User: A tryptophan on one of the target's strands lies against two helices of a 70-residue minibinder. The target is [ribosomal protein bS18]-alanine N-acetyltransferase from Eubacteriales.

Target sequence: MTCPDLVIRAATVQDLDDLVRLEKICFNIPWSRESLANELTANLRARVLVAEQSSGLLVGYLSGWVVLDELQINNIAVDPESRRKGIGRCLLRQMIAMAESENLSSIFLEVRERNRAARSLYASLGFLPVGGRRAYYADTGEDAVILLKKIGDN

Starting binder: SEEELEANNRELREKIDALIELLDERERNGPSEEIDEAFADLVWEAVKLIRERPVDEELIVELREVVQEW

Backbone model:
Amino acid sequence: MTCPDLVIRAATVQDLDDLVRLEKICFNIPWSRESLANELTANLRARVLVAEQSSGLLVGYLSGWVVLDELQINNIAVDPESRRKGIGRCLLRQMIAMAESENLSSIFLEVRERNRAARSLYASLGFLPVGGRRAYYADTGEDAVILLKKIGDN
Amino acid sequence: SEEELEANNRELREKIDALIELLDERERNGPSEEIDEAFADLVWEAVKLIRERPVDEELIVELREVVQEW
Repeated sequence: MTCPDLVIRAATVQDLDDLVRLEKICFNIPWSRESLANELTANLRARVLVAEQSSGLLVGYLSGWVVLDELQINNIAVDPESRRKGIGRCLLRQMIAMAESENLSSIFLEVRERNRAARSLYASLGFLPVGGRRAYYADTGEDAVILLKKIGDN
Repeated sequence: SEEELEANNRELREKIDALIELLDERERNGPSEEIDEAFADLVWEAVKLIRERPVDEELIVELREVVQEW
């Protein structure tokens, strides 16, 4: 499944330079190049998808770890210059499809309580609140909401 | 700060040690829903810590190794 003008695919080690770039522009505490390389080559639990434009430029990625039969999403990153183009939705749709194909039972993610746009997107994809962990983000003190999507019983 | 890094490393070390205890318990007693859920919850908390706060890289490597043993 692809969105217009994008290919959503599994990351490979050839994507490392772009992933390092995306980490630096998207996160306050970016993973090191070595850590990203290990996720791509050594971590059998990792699932990493990239969003690639026709030019070959990566404009987003999504990563998580499979623990038991659940996928724990730990990063959804979209290049700030490419936001509001549905890239996050495309990444999530492909990750959901992958979780279904692997017969996983569920997908978990965390979102800031006040991020209404992200929460609306996740709800439209079937993610539902399952409980709040009391975590304060340093910049707002805002609680996090844990969202769960159950994957169809197989 | 160096004090913050040391505190973060201590917290992550505690989570890793707890994960190792769960691995050992599972090996001794076999899988159970309670042990499996505790492991998954603790992995979630550890990964959140490494995404949000600086920690030593060698601890991140150890976390990955522990999770892969499950």

What kind of evidence is there about this pair?

Expert: Every structure and binding outcome here comes from a structure prediction model, and none is measured. That tryptophan is the target's W65, met by the binder's second and third helices. Each variant is compared with the current lead, initially the starting binder.

User: What do the binder swaps L63T, R64N and Q68N do?

Expert: They are strongly disfavored by the calculation. In helix 3, L63 and R64 lie against the target's W65, R64 forms a salt bridge with its E39, and Q68 hydrogen-bonds to its L44 backbone. The smaller replacements may fall short of these partners, but the variant has no reliable placement to inspect.

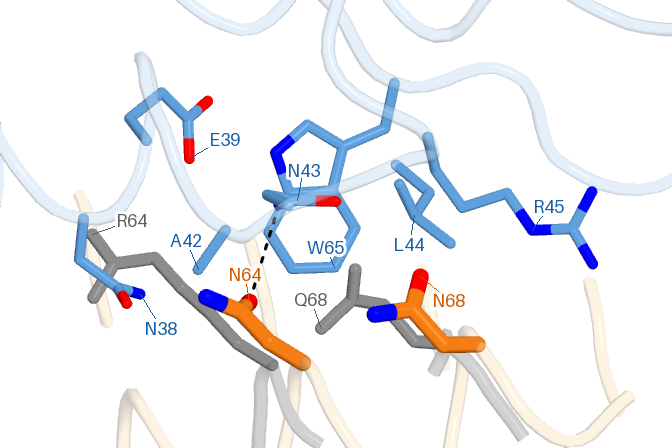
R64N and Q68N near the target's E39, N43 and W65, with old side chains gray, new ones orange and target residues blue. Each close-up shows one of several predicted models, with close polar atoms joined by dashes; the text counts only contacts that most of the models share.

User: How about E37D, E45D and Q68A?

Expert: The calculation disfavors this variant. The two helix 2 glutamates have little target contact to lose. Alanine at 68, however, gives up the target's N43 and L44 and only grazes R45, while the binder's R64 also leaves N43. Losing hold of that loop is the likeliest cause.

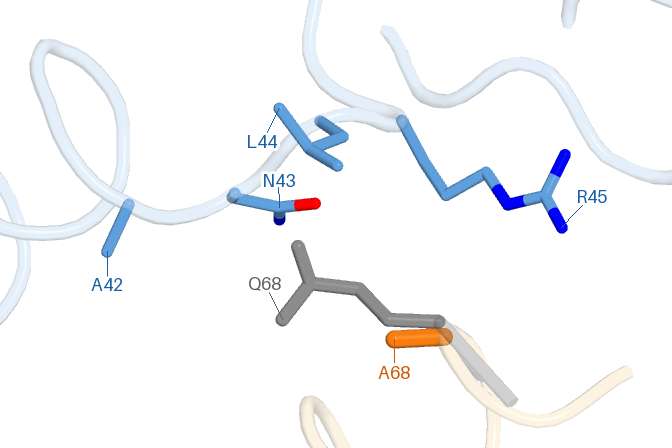
Q68A beside the target's N43, L44 and R45.

User: And W44D, E45W and E57S?

Expert: These are heavily disfavored, and no dependable complex emerges. The binder's W44 normally nestles among the target's Q72, F108, L109, E110, R133 and I146, where a small, charged aspartate seems a poor substitute. E57S also shortens a side chain that hydrogen-bonds to the target's S32 and S35.

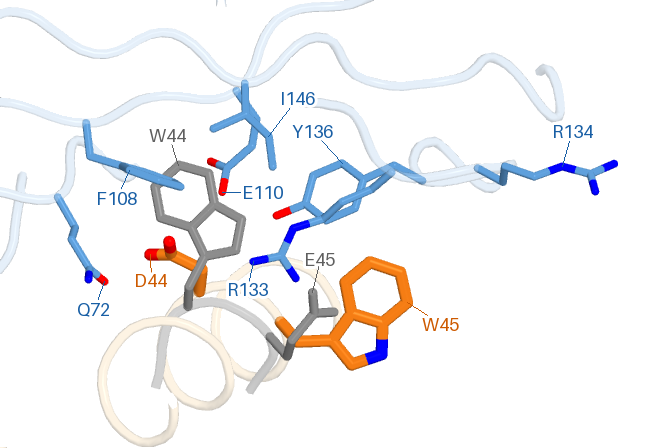
W44D and E45W near the target's F108, E110 and R133.

User: What about W44N alone?

Expert: That single swap is strongly disfavored by the calculation, leaving the binder's position uncertain. Asparagine is neutral, so added charge cannot be the explanation. The partly hydrophobic patch probably needs the broad surface of the tryptophan ring.

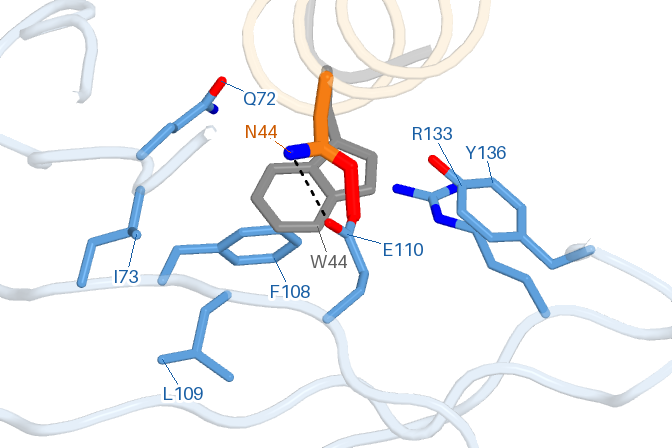
W44N with the target's Q72, F108, L109 and E110.

User: What comes of D41E, E57K and V67I?

Expert: The calculation strongly disfavors them and finds no settled arrangement. In the current lead, D41 pairs with the target's R133, E57 bonds to its S32 and S35, and the binder's V67 touches W65. Two swaps are conservative and one reverses a charge, but their effects cannot be separated.

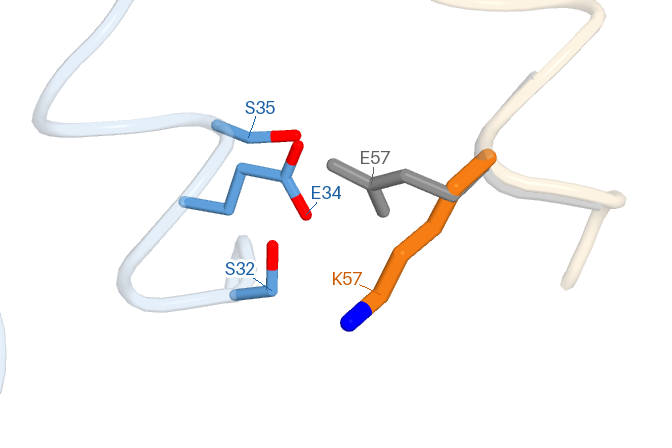
E57K, overlaid on the earlier design's pose, near the target's S32, E34 and S35.

User: Suppose helix 2 takes K48L, I50V and R51V.

Expert: That is disfavored by a wide margin, with no trustworthy placement. K48 and R51 form salt bridges with the target's E110 and E23 respectively, and I50 and R51 rest on its W31. Aliphatic side chains cannot pair with those acids, which plausibly contributes.

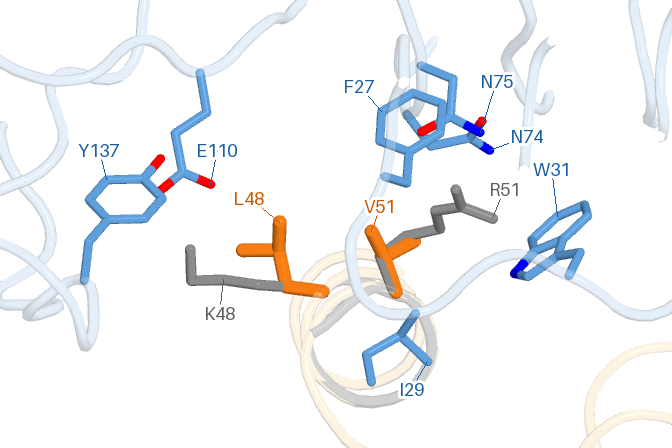
R51V and K48L, overlaid on the earlier design's pose, near the target's W31, N75 and E110.

User: How do E57L, L63Y and Q68M fare?

Expert: They are sharply disfavored, and the model cannot dock the variant convincingly. Leucine and methionine lack the polar groups that E57 and Q68 offer the target's serines and L44 backbone. Tyrosine might also crowd its W65.

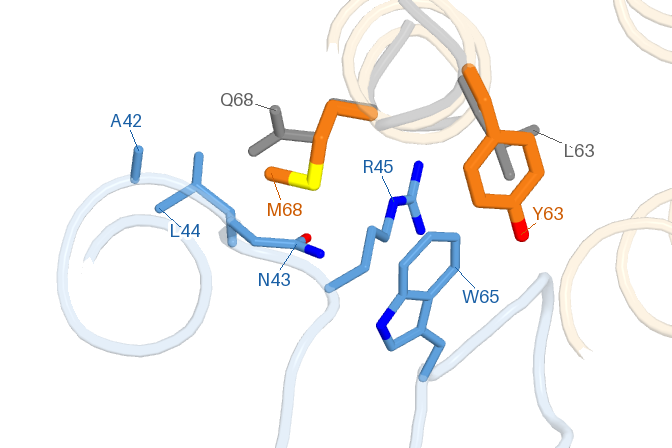
Q68M and L63Y, overlaid on the earlier design's pose, near the target's N43, L44 and W65.

User: And R51K, I60L and L63Q?

Expert: The calculation strongly disfavors this set, giving no clear binding geometry. Lysine keeps the charge that meets the target's E23 but lacks arginine's flat end, which may suit W31. Glutamine puts a polar group where L63 meets W65, while I60 only brushes the target's S35. No single swap can be blamed.

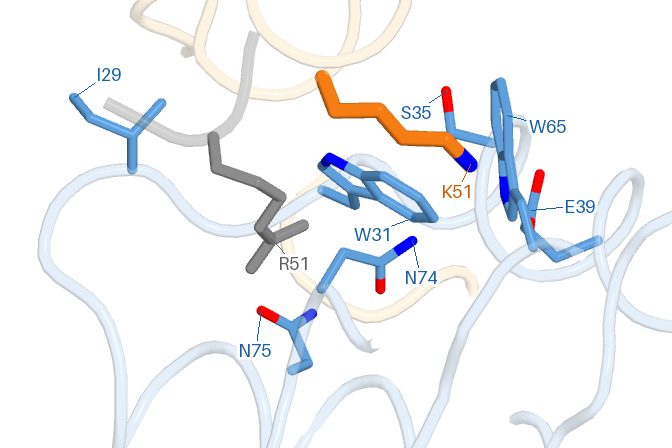
R51K, overlaid on the earlier design's pose, near the target's W31, N74 and N75.

User: What happens with E45K, R51E and E57M?

Expert: They are heavily disfavored by the calculation, and the pose is unresolved. E45 has no lasting target contact, but R51E would face the target's E23 with a like charge, a plausible penalty. Methionine also removes the hydrogen-bonding group of E57.

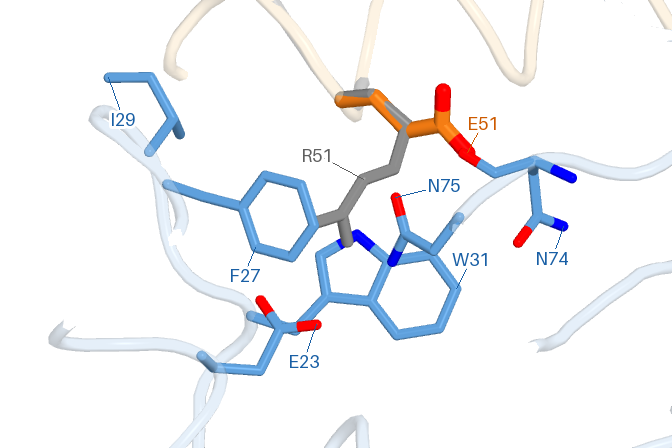
R51E, overlaid on the earlier design's pose, near the target's E23 and W31.

User: What does A40K do?

Expert: It is favored by the calculation and becomes the current lead. Alanine, in helix 2, offers only a backbone hydrogen bond with the target's Q72. Lysine keeps that, lies along the target's V67, L68 and E70, and forms salt bridges with D69 and E70. A long hydrocarbon stem with a positive tip appears to suit this greasy yet acidic turn.

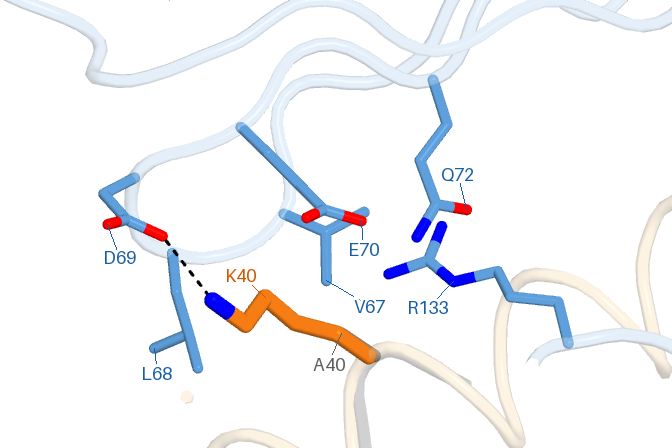
A40K beside the target's V67, L68, D69 and E70.

User: With K40 in place, what about I50A, R51W and V61I?

Expert: The combination is strongly disfavored. Tryptophan settles against the target's W31, N74 and N75, which R51 only skims in this lead. But A50 nearly loses W31, the binder's V43 leaves the target's W65, and position 61 still just grazes N38. The bulky ring may gain local contact at the expense of the wider fit.

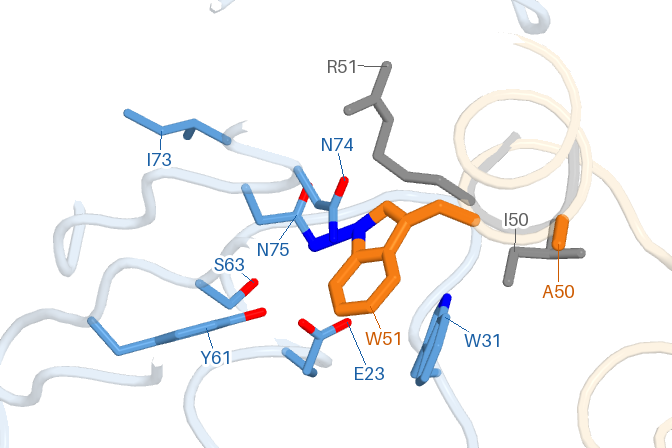
R51W and I50A near the target's W31, N74 and N75.

User: And I50A with R64Q and V66A?

Expert: The calculation favors this variant, which takes over as the current lead. A50 trades side-chain packing on the target's W31 for a backbone hydrogen bond to it. Q64 gives up the salt bridge but hydrogen-bonds to the target's N38 and E39, retaining S35 and W65. Position 66 stays off the interface.

The binder's P54 and I60 now reach the target's I29 and W31 respectively, and R51 meets N75. Smaller side chains may let the helices sit closer, though the credit cannot be divided.

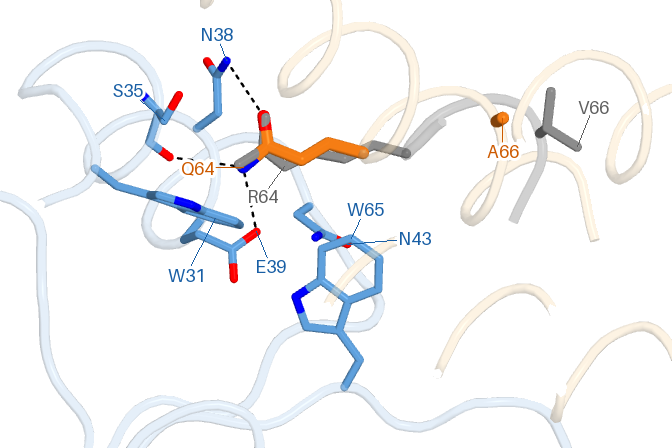
R64Q and V66A with the target's S35, N38, E39 and W65.

User: From there, how do E52K, P54I and E57L do?

Expert: They are disfavored by the calculation. K52 removes a negative charge near the target's E110 and reaches Y136 and Y137. However, I54, in the binder's loop, hardly meets the target's I29, and L57 replaces hydrogen bonds to S32 and S35 with packing on E34 and S35. Q64 also loses its bond to S35. These losses may outweigh the gains.

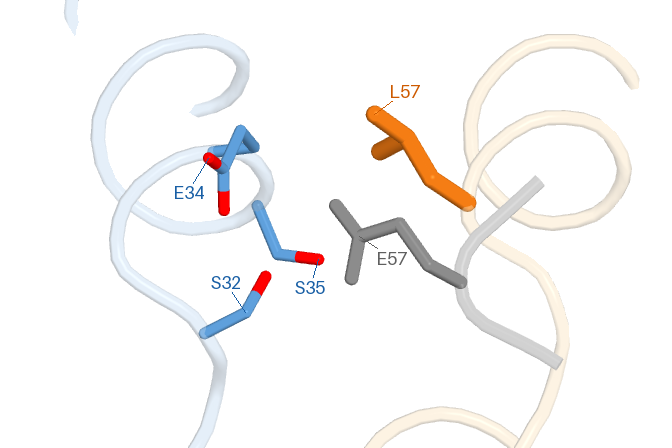
E57L beside the target's S32, E34 and S35.

User: What of K40A, K48L and E57T?

Expert: The calculation disfavors them strongly. A40 surrenders the packing on the target's turn and the salt bridge to D69. L48 still touches the target's E110 and gains Y136, but cannot form a salt bridge, and T57 keeps only contact with S32. Undoing the favorable lysine at 40 probably explains part of the drop.

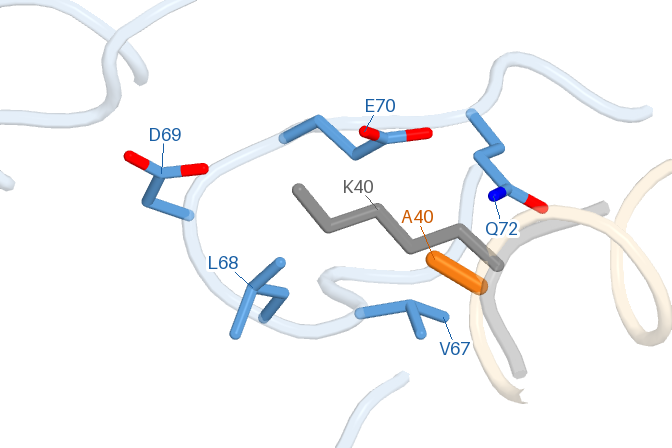
K40A near the target's L68, D69 and E70.

User: And R51V by itself?

Expert: It is disfavored. Valine still touches the target's W31 but loses the salt bridge to E23 and the hydrogen bond to N75. This isolated swap suggests that arginine's reach and polar tip matter beyond packing.

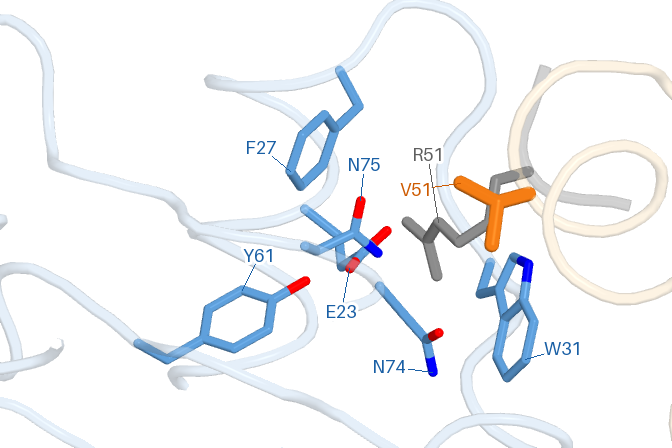
R51V with the target's E23, W31 and N75.

User: What about K48R, A50M and E52Q?

Expert: This variant is disfavored by the calculation, although its new contacts look reasonable. R48 keeps the salt bridge to the target's E110, Q52 bonds to the backbone of Y136 and A138, and M50 meets W31 and W65. Yet the contacts from the binder's R51 to N75, P54 to I29 and I60 to W31 disappear. They arrived with A50, so methionine may be propping the surfaces apart.

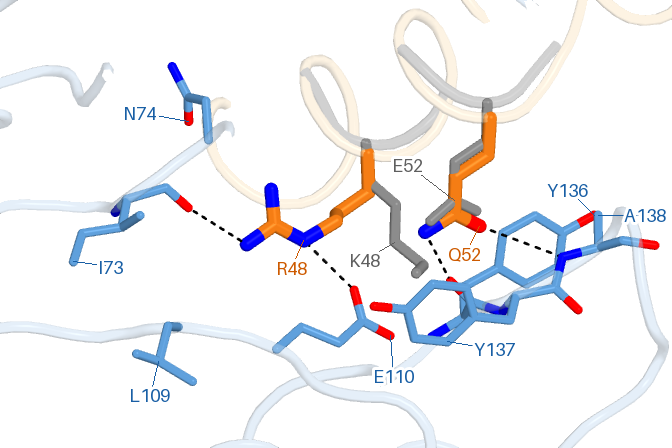
K48R and E52Q near the target's E110, Y136 and A138.

User: How about E37K, K40Y and R51E?

Expert: They are strongly disfavored, with no credible docking. E37 only skims the target's R133, but the other swaps remove the positive charges paired with its D69 and E23. Losing those, and bringing an acid toward E23, probably hurts.

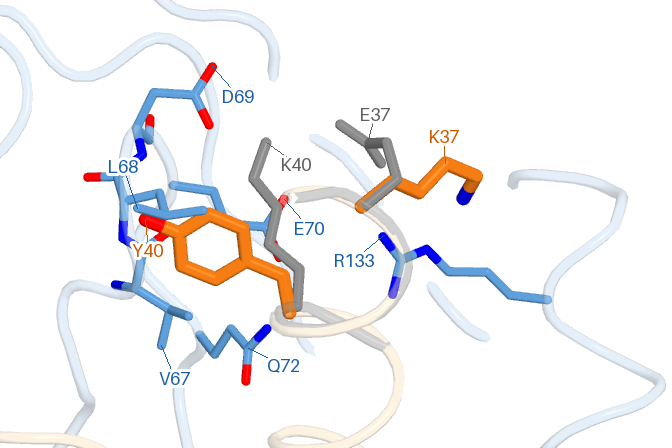
K40Y and E37K, overlaid on the earlier design's pose, near the target's D69, E70 and R133.

User: And F39L, E57R and W70F?

Expert: These are favored by the calculation and carried forward. L39 loses phenylalanine's contact with the target's V67 and L68, but F70, in the binder's tail, covers both, where tryptophan meets only L68. R57 gives up the serine hydrogen bonds, rests on the target's S32 and removes a like charge near E34. The binder's V61 now reaches E34, and Q64 packs against S35 and N38. Relieved repulsion may help, though other replacements at 57, even lysine, appear in disfavored variants, and no swap here is isolated.

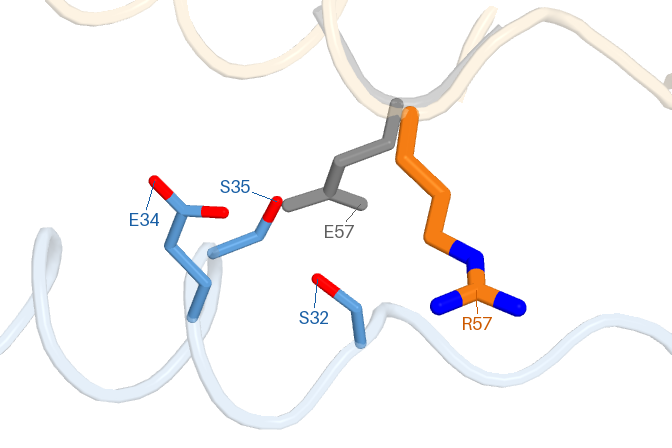
E57R beside the target's S32, E34 and S35.

User: Which design is best overall, and what does this target want?

Expert: The best carries F39L, A40K, I50A, E57R, R64Q, V66A and W70F. The calculation favors it greatly over the start and models its interface with confidence.

Final binder: SEEELEANNRELREKIDALIELLDERERNGPSEEIDEALKDLVWEAVKLARERPVDRELIVELQEAVQEF

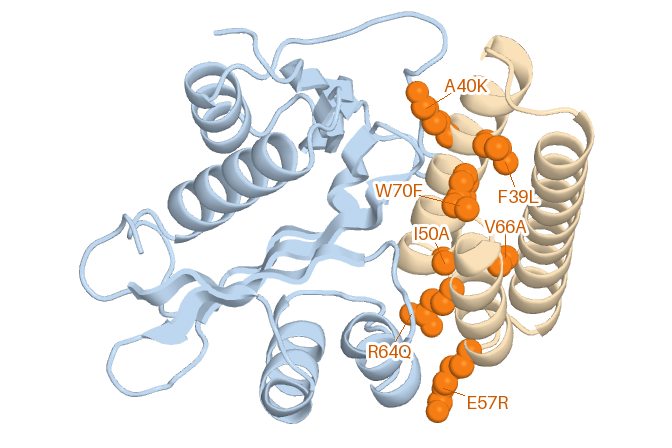
The whole final complex, with the target pale blue, the binder pale orange and side chains that differ from the start as orange spheres.

Single swaps give the clearest guidance. The predictions favor tryptophan at binder position 44 against the target's F108, L109 and I146, lysine at 40 by its acidic D69 turn, and arginine at 51 reaching its E23, W31 and N75.

Less directly, they favor a positive side chain at 48 for the target's E110, alanine at 50 beside its W31, and glutamines at 64 and 68 for its polar helix and the following loop. The favored designs all keep the binder's hydrophobic V43, V47, L63 and V67 around the target's W65. Arginine at 57 and phenylalanine at 70 are supported only in combination.

The predictions argue against small polar residues at 44, removing the positive charges at 40 and 51, and, more tentatively, adding bulk at 50 once it is alanine.